Target, translation initiation factor 5A from Pyrobaculum neutrophilum: MSTKYVEAGELKEGSYVVIDGEPCRVVEIEKSKTGKHGSAKARIVAVGVFDGGKRTLSLPVDAQVEVPIIEKFTAQVLSISGDIIQLMDMRDYKTIEVPMSYVEEEAKGRLAPGAEVEVWQILDRFKIVRVK

Starting minibinder: DDEFLRRLAERLRRTSDYDDFVDFQIEELGDEIPELSAYEDGDRIYLYAGDNVYILDRRAKRVEARRR

This is the structural model for those sequences.
Amino acid sequence: MSTKYVEAGELKEGSYVVIDGEPCRVVEIEKSKTGKHGSAKARIVAVGVFDGGKRTLSLPVDAQVEVPIIEKFTAQVLSISGDIIQLMDMRDYKTIEVPMSYVEEEAKGRLAPGAEVEVWQILDRFKIVRVK
Amino acid sequence: DDEFLRRLAERLRRTSDYDDFVDFQIEELGDEIPELSAYEDGDRIYLYAGDNVYILDRRAKRVEARRR
């Protein structure tokens, strides 16, 4: 479980941020140049990396937010059984199970036993991002 | 007597167009609340403010509050 802190004002479209414990990708950010109470505010629209759910966040630009540390690695698809994809992590040859809902939509059509995939580990969960 | 809860319920009942409802509430309430976030899950909206989560049901037009 690994994150770092940045100020909300450092975020931009395409940044990753943790909102209420869920890693999200920023899709829109708007910063106020003057707040009514003396500090600039940010309004952030983000989408959950794993659940696809929309989140909107309002906070001062100098507030600290968590940014997930994303570990990327190659895995090989061992099997696909129902909604579960069994992978072999090519770093240590251990097995990982990933639900189909954690597969990037663009990758789903190319997913097959024997394929090598790029996997992202984010806050102890795994996402299949693409087929190599 | 949670005045914030009452205000949210009134706003939800008066809304006829739910597109951008959450964005509008975040923008309007952001001046009053230091950190405010919302999560949308179908007809339910979870609005996090301070120690509370406010659960808005767009279909039933109801709001309830729970601790986070």

All structures and outcomes described here were computed rather than measured.

## Candidate 1

According to the prediction, mutating binder Glu35 to Val and Arg58 to Leu improved on the starting design, and both mutations were carried forward. Loop position 35 lay against target Leu59 before and after, and valine plausibly suited that hydrophobic neighbour better than a carboxylate. Loop position 58 made no persistent target contact, while binder Asp23 lost its salt bridge to target Lys54. Neither mutation was tested alone.

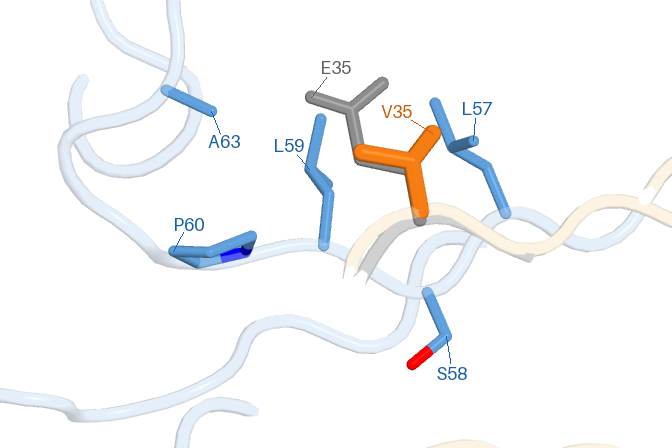
Glu35 to Val is shown with the old side chain in gray, the new one in orange, and target Leu57, Ser58, Leu59, Pro60 and Ala63 in blue. In every panel, a dashed line is a polar contact in that particular model; the text goes by what most predictions agree on, which may be fewer bonds.

## Candidate 2

For Leu5 to Lys, Asp23 to Ser and Ile33 to Tyr, the predicted result was essentially no change in binding, and none was kept. Serine at position 23, in helix 2, gave up a salt bridge to target Arg43, suggesting that this pairing was dispensable. Position 5, in helix 1, stayed off the interface, and either residue at loop position 33 only grazed target Lys41. Binder Ile26 gained contact with target Ser58.

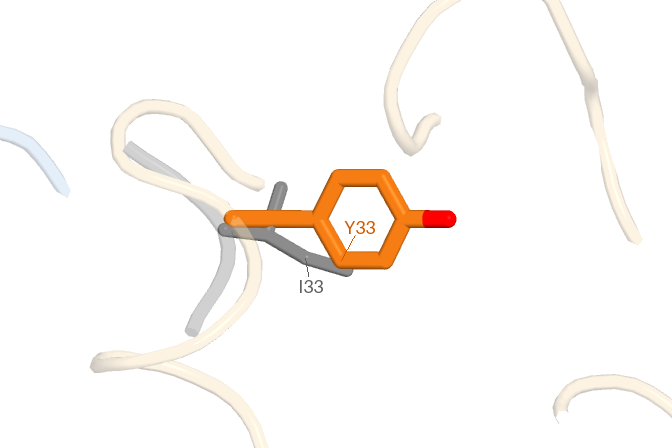
Ile33 to Tyr is shown, with no target residue near enough to draw.

## Candidate 3

Leu5 to Lys with Glu40 to Gln left the modelled hold on the target looser than that of the best design so far, and was discarded. In strand 1, Glu40 had met target Lys54 through packing, a salt bridge and a backbone hydrogen bond, whereas glutamine scarcely reached it. Binder Tyr39 also lost contact with target Gly53, although binder Tyr18 and Gln25 gained hydrogen bonds. With position 5 still off the interface, weakened strand pairing was a plausible cause in this sequence.

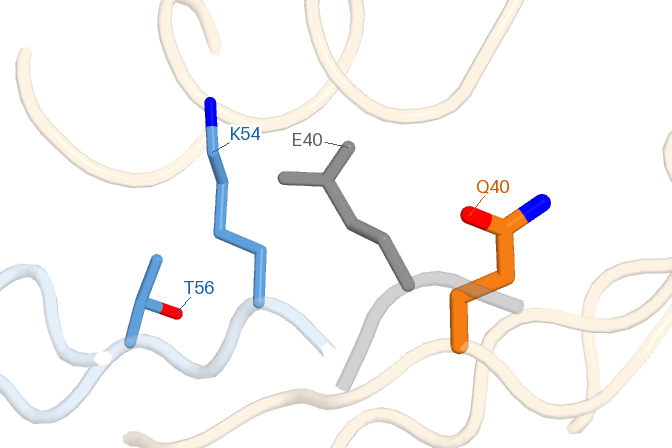
Glu40 to Gln is shown beside target Lys54 and Thr56.

## Candidate 4

Ala9 to Gln, Tyr39 to Glu and Glu40 to Gln rendered the binder far less adherent in the model, and were not retained. In strand 1, Glu39 exchanged tyrosine's contact with target Gly53 for a salt bridge to target Arg55. Gln40 kept only its backbone hydrogen bond to target Lys54, and position 9, in helix 1, had no lasting contact. These changes did not readily explain so large a loss.

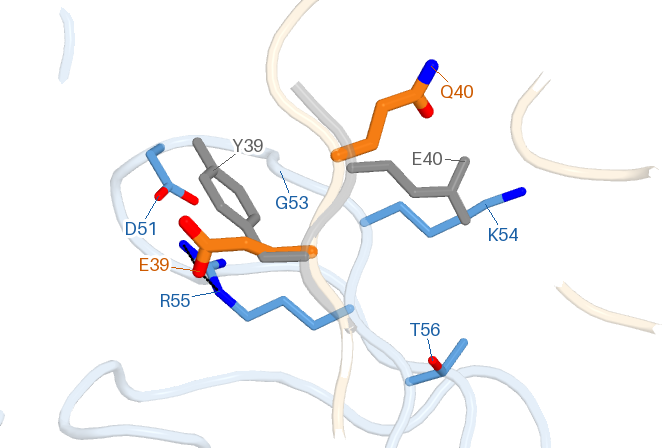
Tyr39 to Glu and Glu40 to Gln are shown with target Asp51, Gly53, Lys54, Arg55 and Thr56.

## Candidate 5

Relative to the best design so far, Ile26 to Gln and Leu36 to Ser made the predicted interaction far weaker, and were dropped. Ile26, in helix 2, had rested against target Arg43 and Thr56, while Leu36, in strand 1, paired with the backbone of target Ser58. The mutant could not be placed reliably. Making both hydrophobic side chains polar may have disturbed the packing that supported helix and strand.

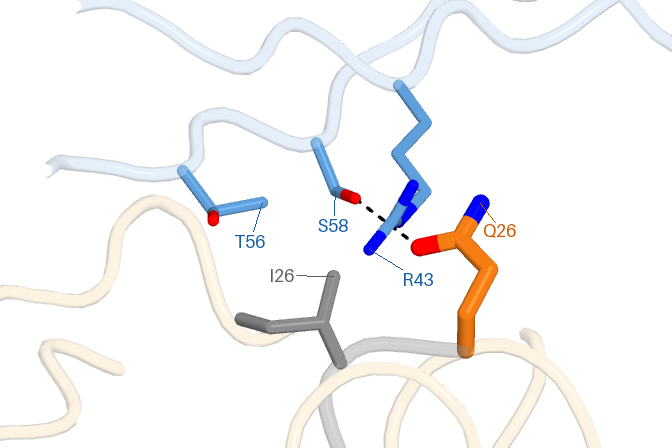
Ile26 to Gln is shown near target Arg43, Thr56 and Ser58.

## Candidate 6

With Val35 to Glu and Asn52 to Leu, the complex was expected to form far less readily, so neither was kept. The restored glutamate still touched target Leu59, and position 52, in strand 3, remained outside the interface. The result agreed with a preference for a nonpolar residue at position 35, but an indirect effect of Leu52 could not be excluded.

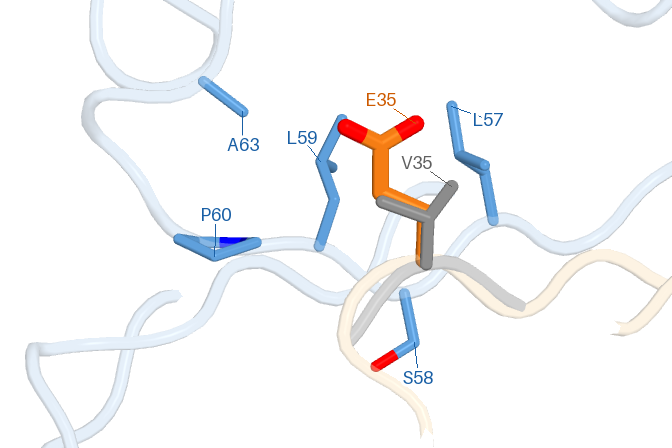
Val35 to Glu is shown with target Leu57, Ser58, Leu59, Pro60 and Ala63.

## Candidate 7

The variant with Tyr39 to Glu, Glu40 to Gln and Leu56 to Ala was predicted to bind better, and became the best design so far. Glu39 formed a salt bridge to target Arg55 despite the nearby negative charge of target Asp51, and Gln40 retained its backbone bond to target Lys54. Binder Ile26 and Pro34 gained packing against target Ser58 and Pro60, respectively.

Candidate 4 had shared the mutations at positions 39 and 40, so the contrast arose from adding Ala56, retaining Ala9, or both. Position 56, in strand 3, had no regular target contact, and neither had position 9, which suggested an effect through the binder's fold.

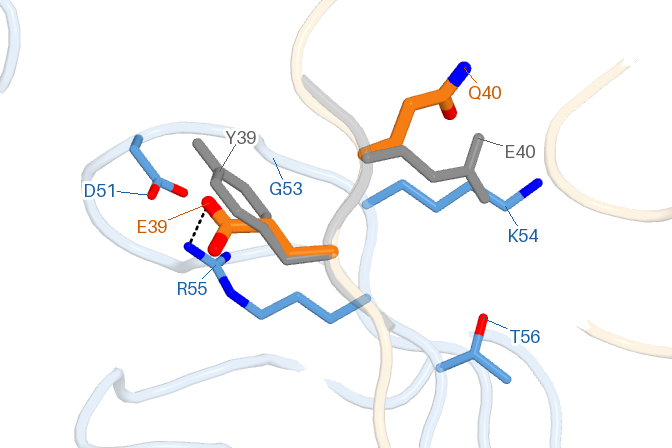
Tyr39 to Glu and Glu40 to Gln appear alongside target Asp51, Gly53, Lys54, Arg55 and Thr56.

## Candidate 8

The computed outcome for Pro34 to Leu, Leu36 to Val and Glu39 to Asp was a large loss of binding, and all were discarded. Positions 34 and 36 kept their contacts, but the shorter Asp39 lost the salt bridge to target Arg55. Binder Ser37, Gln40 and Arg68 also lost interactions with target Leu57, Lys54 and Asp20, respectively. Although helix 2 gained contacts, the strand appeared less well seated, with no single mutation identifiable as the cause.

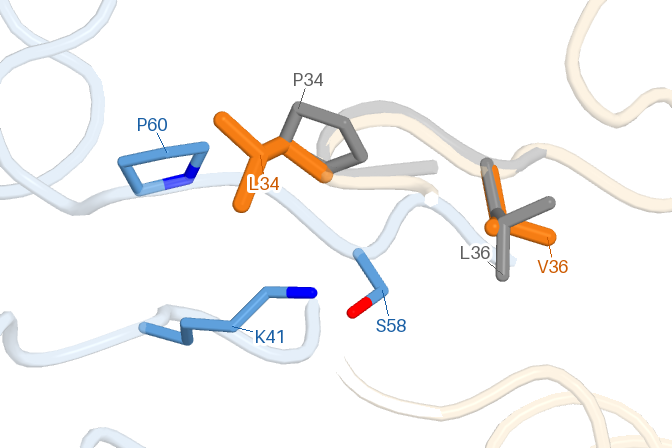
Pro34 to Leu and Leu36 to Val are shown with target Lys41, Ser58 and Pro60.

## Candidate 9

Tyr18 to Phe and Leu58 to Lys left the predicted grip on the target far looser, and were not adopted. Tyr18, in helix 2, had lain against target Lys54 and hydrogen-bonded to target Thr56, including its backbone. Phenylalanine lacks the hydroxyl for those bonds, which offered a likely explanation. However, no dependable binding arrangement emerged, and loop position 58, though previously off the interface, may have contributed.

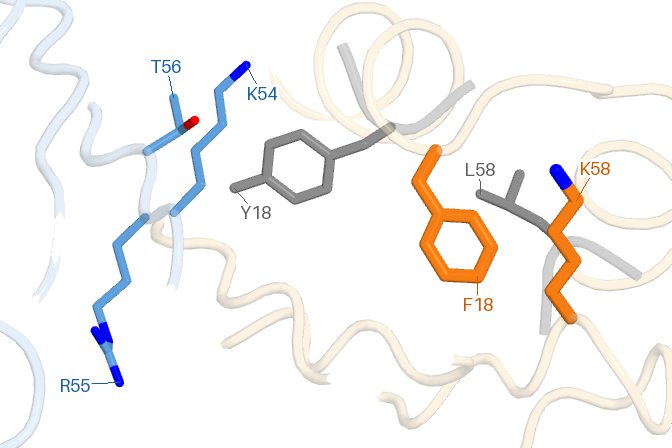
Tyr18 to Phe and Leu58 to Lys are shown with target Lys54, Arg55 and Thr56.

## Candidate 10

Phe21 to Leu, Ile33 to Tyr and Asp57 to Asn rendered modelled binding slightly tighter, and all were carried forward. These positions, in helix 2, a loop and strand 3, respectively, made no sustained target contact before or after. Binder Asp19 gained a salt bridge to target Arg43, so any benefit was probably indirect.

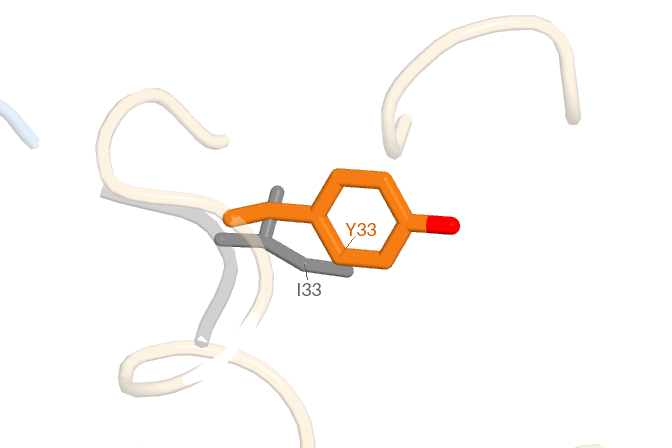
Ile33 to Tyr appears without target residues, as none lies close enough.

## Candidate 11

Compared with the best design so far, Asp19 to Tyr and Pro34 to Leu made the computed interaction far weaker, and were rejected. Asp19, in helix 2, had formed salt bridges to target Arg43 and Lys54, and loop residue Pro34 had rested on target Pro60. The mutant's placement was uncertain. Losing either the negative charge or proline's rigidity could have mattered, and Leu34 had also accompanied the large loss in candidate 8.

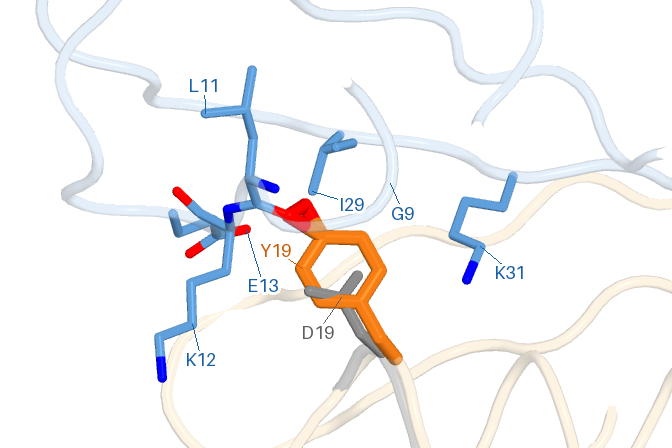
Asp19 to Tyr is shown with the old binder overlaid on the new pose, near target Gly9, Leu11, Lys12, Glu13, Ile29 and Lys31.

## Candidate 12

With Asp23 to Glu and Glu39 to Gln, the complex was expected to form slightly more readily, and both were retained. Gln39 still lay along target Arg55, giving up the salt bridge but removing a like charge near target Asp51. Binder positions 19 and 23 lost their salt bridges to target Arg43, and binder Ser37 lost contact with target Leu57. Relief of repulsion may have offset these losses, although that effect was not isolated.

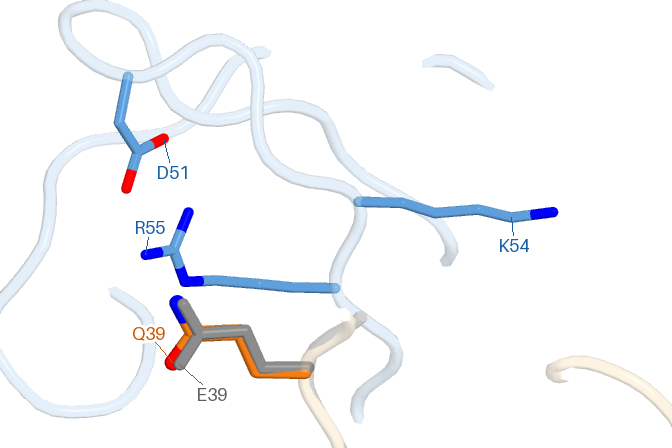
Glu39 to Gln is shown among target Asp51, Lys54 and Arg55.

## Candidate 13

The variant with Val22 to Ser and Tyr48 to His was predicted to bind far worse than the best design so far, and was dropped. In helix 2, Val22 had packed against target Thr56, whereas serine merely brushed target Lys54. His48, in strand 2, made fuller contact with target Asp20. Binder Tyr18 lost its packing and hydrogen bonds while binder Asp20 and Leu21 gained contacts, suggesting that helix 2 had shifted on the target.

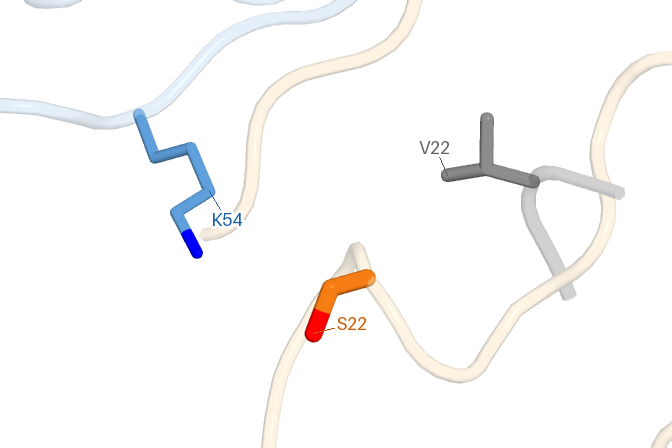
Val22 to Ser is shown beside target Lys54, with the old binder overlaid on the new pose.

## Candidate 14

For Ile26 to His and Arg68 to Lys, the prediction was a loss of binding, and neither was kept. His26 still touched target Ser58 but replaced packing against target Arg43 with a hydrogen bond. Terminal Lys68 preserved the salt bridge to target Asp20, and other contacts were gained, so the contacts did not clearly explain the decline.

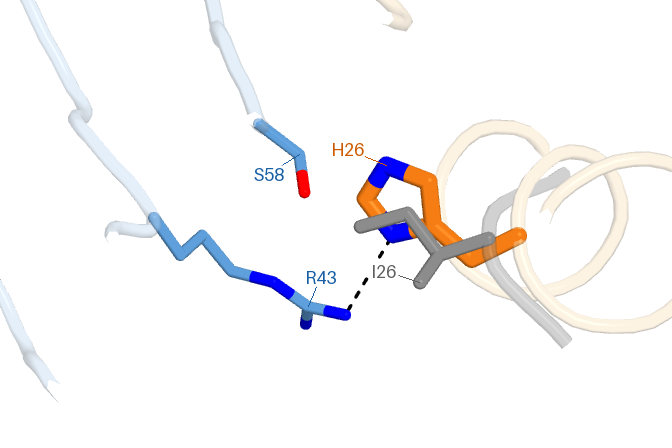
Ile26 to His is shown with target Arg43 and Ser58.

## Final design and target preferences

Candidate 12 was the best overall, with a confidently modelled interface and far better predicted binding than the start. It differed from the start at Leu21, Glu23, Tyr33, Val35, Gln39, Gln40, Ala56, Asn57 and Leu58.

Final sequence: DDEFLRRLAERLRRTSDYDDLVEFQIEELGDEYPVLSAQQDGDRIYLYAGDNVYIANLRAKRVEARRR

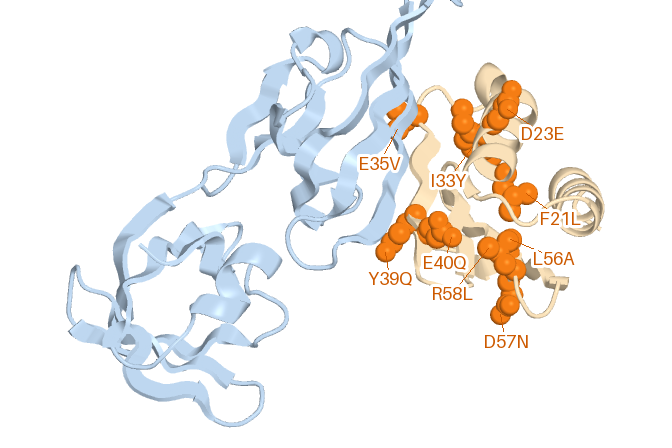
The final complex is shown with the target in pale blue, the binder in pale orange and side chains differing from the start as orange spheres.

The predictions favored a binder strand whose positions 36, 38 and 40 paired through the backbone with target Ser58, Thr56 and Lys54. Beside it, they favored Pro34 against target Pro60, nonpolar Val35 against target Leu59 and, tentatively, neutral Gln39 near target Asp51 and Arg55. Binder Ser37 and Arg68 supplied a hydrogen bond and a positive charge to target Asp20.

On helix 2, the favored residues were hydroxyl-bearing Tyr18 and hydrophobic Val22 at target Thr56, acidic Asp19 at target Lys54, and hydrophobic Ile26 at target Arg43 and Ser58.

The predictions disfavored candidates with polar replacements at binder positions 22, 26, 35 or 36, or with Phe18, Tyr19, Leu34 or Asp39, and extra salt bridges did not reliably help. Because mutations were always combined, each preference remained an inference that could depend on residues away from the interface.